# Mutating a minibinder against an Actinomycetes hydroxylase

The target was a hydroxylase from Actinomycetes.

Target sequence: MSEQAQAPGITDEHPGVSALLAVLAYGELAAFERLAKESEMAPDLRGRIAVGSMAATQMRNFEKLAAELESRGQDVVEATAPFQPVISRYHARTTPRNWNEALVKAYIGDGLAADFYSEIARALPDEASAAVSEVLADTSESDFVVQRVRDAITANPALRSPLTLWGRRLLSDAITQAQEVLATRDELSALIFESSADLPGIAQFFESLQTRHAERMATLGLG

Starting binder sequence: GEEKIRKKIEELLKEFPGVSVEEVMREVVEFLSRYPEDLPPEIVAAVTRISVPGLKESASARIEVEKLRILFFIDPKTGTVDLVVARRRR

Predicted complex (target, then binder):
């Protein structure tokens, strides 16, 4: 028996809660597919294993979010299908042309996902928030990726400028993807713009992404 | 139609005088022309970045009018407004 009724605001029954879980779930599945494919670019077996391990982590995250959707009575296929076009466009626009671009995308993408998950977890009811928080990034391969990018730049400083531009495009396209998702789903728009929950403004969140992104770029040796 | 959309945009943009109503309406009209409402049921949205120097605060807003959703995202660090236009499917 519950001790208290939930406070006013976002409840577990808000249809935007399931939609957020679904878009995050599809994002994890799509990331798994792209990382697995991009591991083929690796110049050695250690790199292939590292990126493949990152892909496996994304698939496990999808499974956790899918289980949460199923526990809420959602059909995972029906819930996630609407997000295929917008997430596919993002990945089409951000297809790495080489191994170094793949490494940068893996690191930056993981960081952006962590930023979105942290913001979303703060705003959701406890059970949904717990599911999202459990997905927050396993960084087991991030040190490897950082070292490989920094080594590549050290070996060939001419790589710094194009990889910096690539990182900026990754941020810009990720924000565009989020904006497209918000624009096309009534339940998400309602959650973000009509909720009485104590959320930071979405525009303020997008602004803060630029600061955290700059920090991640600096970690990679990029400006 | 378009006059109702324009009125909603004018009302919102009173809070953001650096953003041109005419520029926003041009993008909305272009979206309506490019994406007729009888297209397949796939999700359709268009994002345009408008340069507006001098804006001081991050902000976001939503307009729902006719079967359109129009979102604004203001980023003062870059001096831009992201204009997002989408058709509502439900």
């Amino acid at each position: 028996m519950s001790e208290q009724a939930q406070a006013p605001g976002i409840t577990d029954e808000h249809p935007g809660v399931s939609a957020l879980l679904a878009v995050l779930a599809y994002g994890e599945l799509a990331a798994f597919e792209r990382l697995a494919k991009e591991s083929e670019m690796a110049p050695d077996l250690r790199g292939r294993i590292a990126v493949g391990s990152m892909a496996a982590t994304q698939m496990r995250n999808f499974e956790k979010l899918a289980a949460e959707l199923e526990s809420r009575g959602q059909d995972v296929v029906e819930a996630t299908a609407p997000f295929q076009p917008v997430i596919s466009r993002y990945h089409a626009r951000t297809t790495p042309r080489n191994w170094n671009e793949a490494l940068v995308k893996a690191y930056i993408g993981d960081g952006l996902a962590a930023d979105f998950y942290s913001e979303i977890a703060r705003a959701l009811p406890d059970e949904a928030s717990a599911a999202v928080s459990e997905v927050l990034a396993d960084t087991s391969e991030s040190d490897f990726v950082v070292q490989r990018v920094r080594d590549a730049i050290t070996a060939n400083p001419a790589l710094r400028s194009p990889l910096t531009l690539w990182g900026r495009r990754l941020l810009s396209d990720a924000i565009t993807q989020a904006q497209e998702v918000l624009a096309t789903r009534d339940e998400l728009s309602a959650l973000i713009f009509e909720s009485s929950a104590d959320l930071p403004g979405i525009a303020q969140f997008f602004e803060s992404l630029q600061t955290r992104h700059a920090e991640r770029m600096a970690t990679l040796g990029l400006g | 139609g378009e006059e109702k959309i324009r009125k909603k945009i004018e009302e919102l943009l009173k809070e953001f005088p650096g953003v041109s109503v005419e520029e926003v309406m041009r993008e909305v009209v272009e979206f309506l022309s490019r994406y007729p409402e009888d297209l397949p049921p796939e999700i359709v949205a268009a994002v345009t970045r408008i340069s507006v120097p001098g804006l001081k605060e991050s902000a976001s807003a939503r307009i729902e009018v006719e079967k359109l959703r129009i979102l604004f995202f203001i980023d003062p660090k870059t001096g831009t407004v992201d204009l997002v236009v989408a058709r509502r499917r439900r």

All structures and binding effects described here were predicted computationally, and experiments might show otherwise.

## 1. Position 60

Mutating the binder from S to V at position 60 was predicted to be harmful. The serine, on strand 2, had rested against target F193, whereas the valine variant could not be placed reliably on the target. The cause was therefore unclear, and the starting design remained the running best.

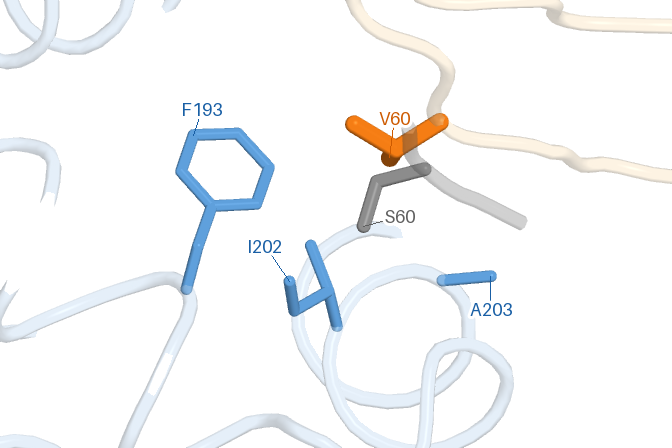
S to V at position 60, with the old side chain in gray, the new one in orange and target F193, I202 and A203 in blue. In every panel, a dashed line is a polar contact in that particular model; the text counts only contacts that most of the models share.

## 2. Position 77

K to T at position 77 was predicted to be very harmful. This loop lysine had lain against target E207 and hydrogen-bonded to target T211. Threonine may have been too short to do the same, although no dependable binding geometry emerged to confirm it. The lysine stayed.

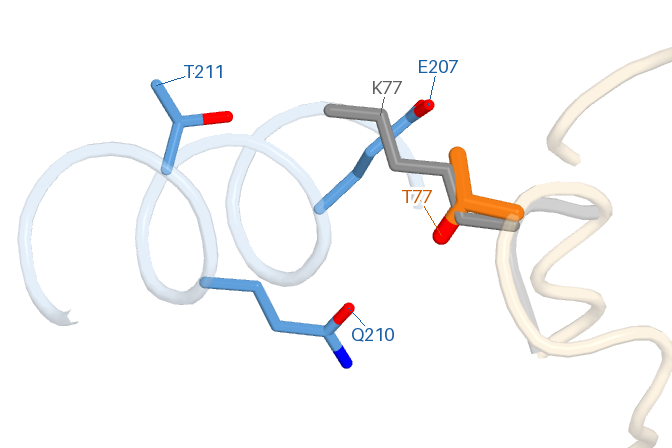
K to T at position 77, beside target E207, Q210 and T211.

## 3. Positions 9 and 50

This step combined I to K at position 9 with I to L at position 50, a pair predicted to be highly harmful. Neither isoleucine, in helix 1 and strand 1 respectively, had touched the target consistently, so contacts did not explain the variant's uncertain placement. The binder's own fold may have been disturbed. Both mutations were dropped.

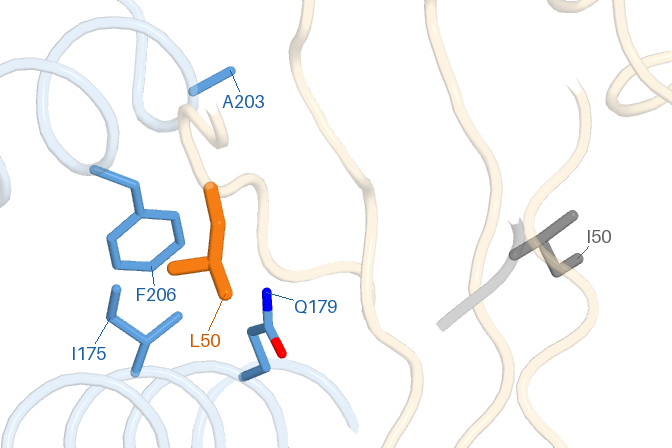
I to L at position 50, superimposed on the earlier complex near target I175, Q179, A203 and F206.

## 4. Positions 61 and 88

Together, A to Y at position 61 and R to Y at position 88 were predicted to be very harmful. Binder A61, on strand 2, had only grazed target F193, as had the loop residue R88 with target D186. The variant found no clear binding arrangement and was discarded. Added aromatic bulk was a possible cause, but neither tyrosine could be singled out.

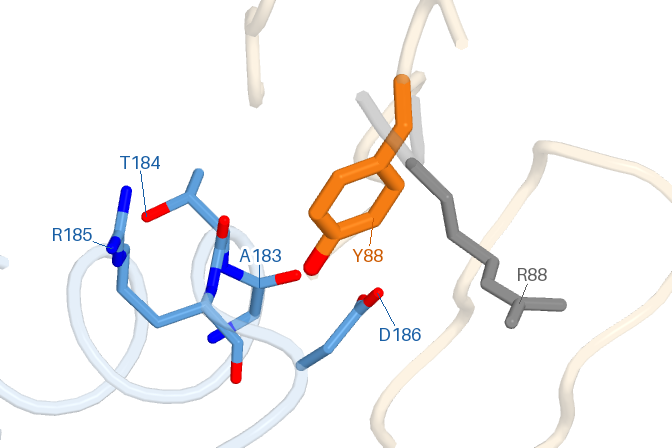
R to Y at position 88, overlaid on the earlier complex beside target A183, T184, R185 and D186.

## 5. Positions 69 and 71

R to Y at position 69 with L to F at position 71 was predicted to be severely harmful. On strand 3, the arginine had formed a salt bridge with target D186 and hydrogen bonds to target S189 and the A183 backbone. The leucine had sat against the target's nonpolar L182, A183 and F193. The variant could not be docked with confidence, perhaps through lost charge or crowding, and was rejected.

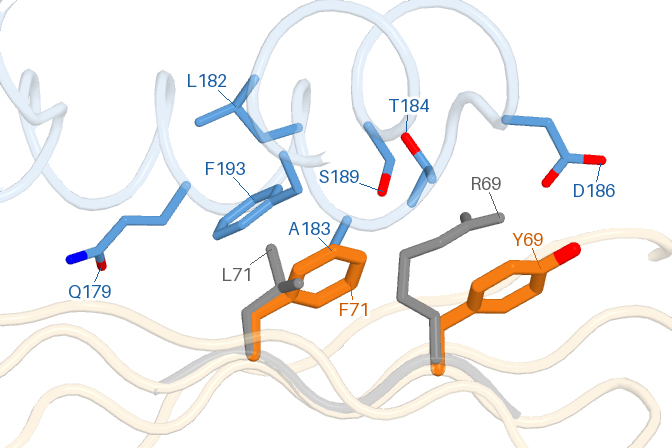
R to Y at position 69 and L to F at position 71, superimposed on the earlier complex near target L182, A183, D186, S189 and F193.

## 6. Positions 58 and 86

For S to F at position 58 and A to L at position 86, the predicted effect was strongly harmful. The loop serine had hydrogen-bonded to target E207 while touching A203 and Q204, and the strand 4 alanine had met target A183. Either site may have lacked room for a larger side chain, but the new complex was too uncertain to tell. Neither mutation was kept.

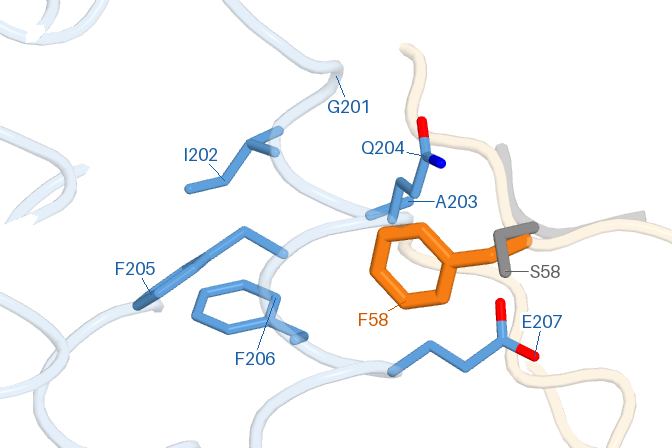
S to F at position 58, overlaid on the earlier complex beside target A203, Q204 and E207.

## 7. Position 43

I to G at position 43 was predicted to be helpful, and the variant became the running best. The loop isoleucine had pressed against target T184, which glycine only brushed. Reduced contact did not itself explain the gain, but glycine's backbone freedom may have let the loop settle more comfortably.

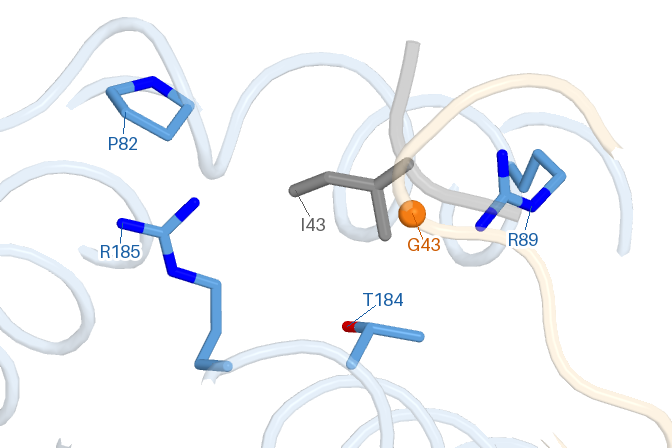
I to G at position 43, with target P82, R89, T184 and R185.

## 8. Position 69

The mutation R to K at position 69 was predicted to be very harmful. Lysine preserved the salt bridge with target D186 and the hydrogen bond to target S189, but lost the bond to the target's A183 backbone. Positive charge alone thus seemed insufficient. Arginine, whose branched guanidinium group can engage several partners at once, was retained.

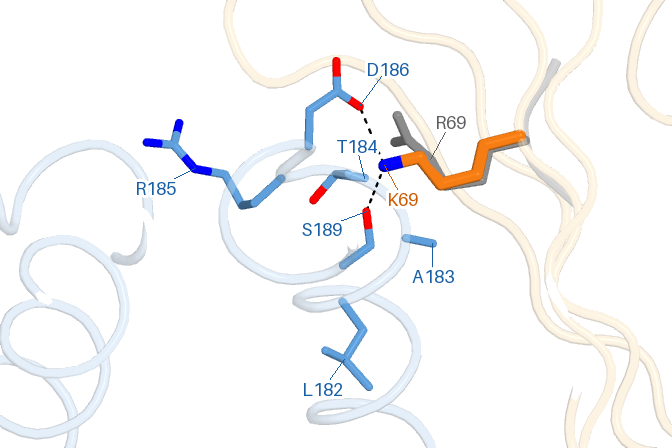
R to K at position 69, facing target A183, D186 and S189.

## 9. Positions 86 and 89

Pairing A to T at position 86 with R to E at position 89 was predicted to be harmful. Threonine maintained contact with target A183. The loop glutamate replaced a like-charge encounter with target R185 by a salt bridge, but approached the target's acidic D186 and E187, possibly offsetting that gain. Binder R69 also lost its hydrogen bond to target S189, and binder F73 its contact with target L182. The pair was set aside.

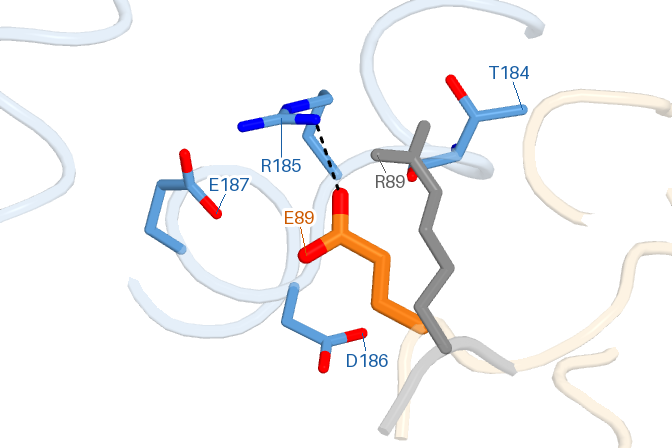
R to E at position 89, near target R185, D186 and E187.

## 10. Positions 65 and 75

V to T at position 65 and D to Y at position 75 were jointly predicted to be helpful, and both were carried forward. Loop position 65 made no lasting target contact before or after. On strand 3, the aspartate had sat near the similarly charged target E207, whereas tyrosine lay against target A203, F206 and E207 and hydrogen-bonded to Q179. Binder R49 lost a hydrogen bond to target T176. Trading repulsion for aromatic packing plausibly drove the gain, although the tyrosine was not tested alone.

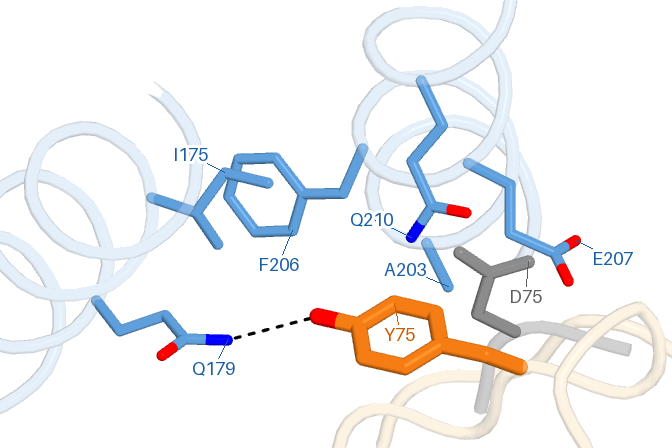
D to Y at position 75, among target Q179, A203, F206 and E207.

## 11. Position 62

Changing R to Y at position 62 was predicted to be harmful. On strand 2, tyrosine still touched target F193 but gave up the arginine's salt bridge with target E194 and hydrogen bond to target S189. Nonpolar contact apparently could not replace these polar links, and the running best stood.

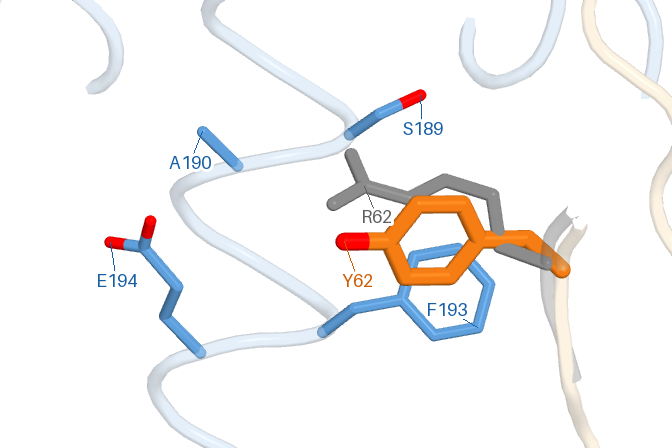
R to Y at position 62, beside target S189, F193 and E194.

## 12. Positions 69 and 88

This step joined R to T at position 69 with R to Y at position 88 and was predicted to be harmful. The short, neutral threonine reduced the arginine's network to a hydrogen bond with target D186. Binder Y88 bonded to the target's A183 backbone and lay along A183 to D186, but forfeited the salt bridge that binder R88 now made with D186. The new contacts seemingly did not repay the lost charge pairing, and neither mutation was adopted.

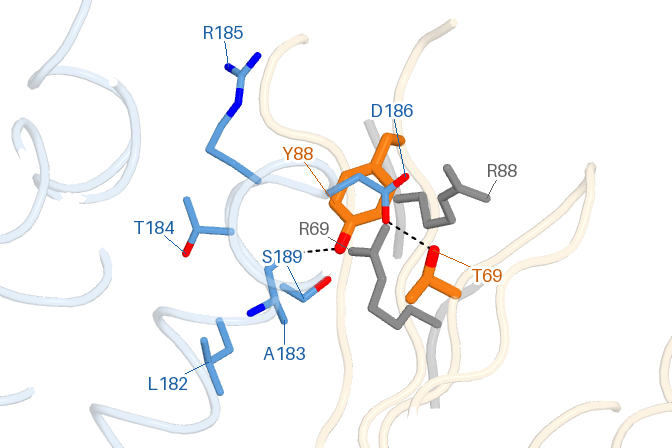
R to T at position 69 and R to Y at position 88, with target A183, T184, R185, D186 and S189.

## 13. Positions 74 and 76

In combination, I to F at position 74 and P to G at position 76 were predicted to be helpful, and both entered the running best. Position 74, on strand 3, merely skimmed target A203 with either side chain. The loop glycine formed a backbone hydrogen bond to target E207, which proline had scarcely reached, while binder S60 lost one to the backbone of target L199. Glycine offers flexibility and an amide hydrogen that proline lacks, a plausible benefit that this paired step could not isolate.

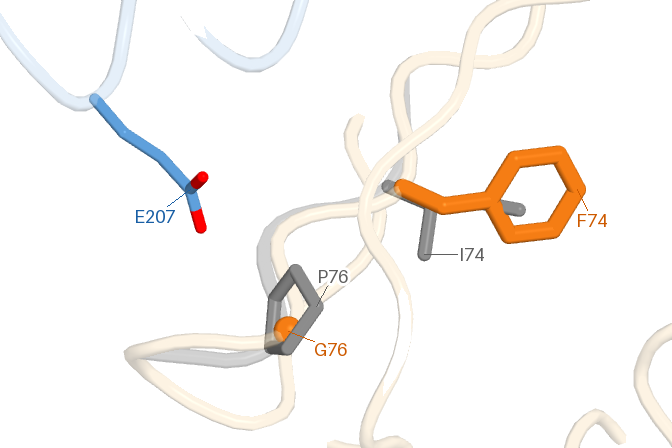
P to G at position 76 and I to F at position 74, with target E207.

## 14. Positions 59 and 73

A to L at position 59 plus F to L at position 73 was predicted to be harmful. Position 59, on strand 2, stayed in marginal contact with target A203. On strand 3, binder L73 still met target Q179 and F206 but no longer I202, suggesting that the larger ring filled this patch better. Elsewhere, binder V47 lost contact with target T176, while binder R62 and R89 gained hydrogen bonds to the target backbone. Both mutations were dropped.

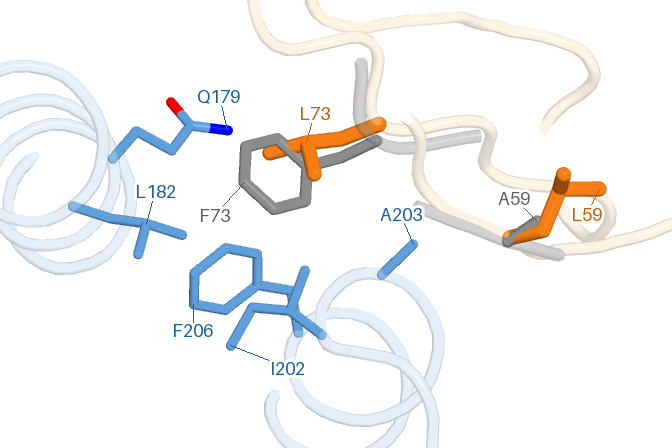
F to L at position 73 and A to L at position 59, near target Q179, I202, A203 and F206.

## 15. Position 60

S to V at position 60, now made in the updated running best, was predicted to be harmless, leaving the design about level. Valine kept contact with target F193 and added L199, I202 and A203. However, binder F73 lost target I202 while gaining L182, and binder Y75 lost target A203, so packing seemed largely redistributed. Serine stayed. The contrast with step 1 suggested that this mutation's effect depended on the surrounding sequence.

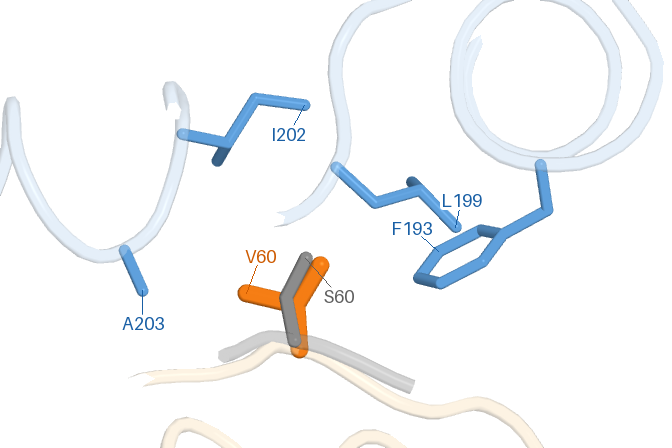
S to V at position 60, among target F193, L199, I202 and A203.

## 16. Positions 69 and 86

R to H at position 69 with A to L at position 86 was predicted to be highly harmful. Histidine kept the hydrogen bond to the target's A183 backbone but lost the links to D186 and S189. Leucine touched target A183 and T184, while binder V84 lost contact with A183. An incomplete polar network, crowding or both may have been responsible, and the variant was rejected.

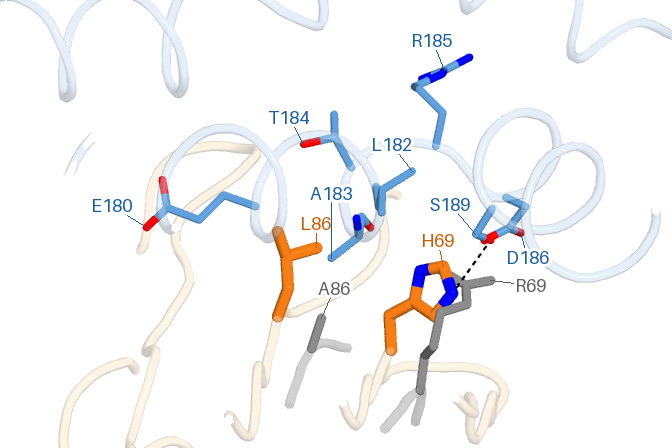
R to H at position 69 and A to L at position 86, with target A183, T184, D186 and S189.

## The resulting design and the target's preferences

The best design overall came from step 13 and was predicted to be far better than the start. It carried I to G at position 43, V to T at position 65, I to F at position 74, D to Y at position 75 and P to G at position 76.

Final binder sequence: GEEKIRKKIEELLKEFPGVSVEEVMREVVEFLSRYPEDLPPEGVAAVTRISVPGLKESASARIETEKLRILFFFYGKTGTVDLVVARRRR

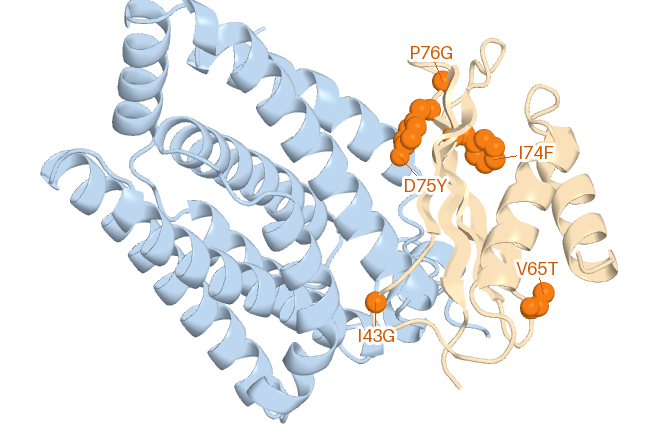
The final complex, with the target in pale blue, the binder in pale orange and side chains that differ from the start as orange spheres.

The predictions favored a binder sheet laid against the target's helices, with a nonpolar center and polar edges. Binder L71, F73 and Y75 supplied large hydrophobic or aromatic side chains to target L182, F193, I202 and F206. Arginine was preferred at binder position 69, linking target D186, S189 and the A183 backbone, and at position 62, pairing with target E194. Near target E207, the favored binder had lysine at 77, glycine at 76 and no negative charge at 75. Small residues were preferred at binder positions 43, 58 and 86.

The predictions argued against replacing binder R69, even with lysine, against tyrosine at 62 or threonine at 77, and more tentatively against acidic side chains near target D186 and E207. Preferences at binder positions 58, 71, 73, 75, 76 and 86 rested on paired mutations and were correspondingly less certain.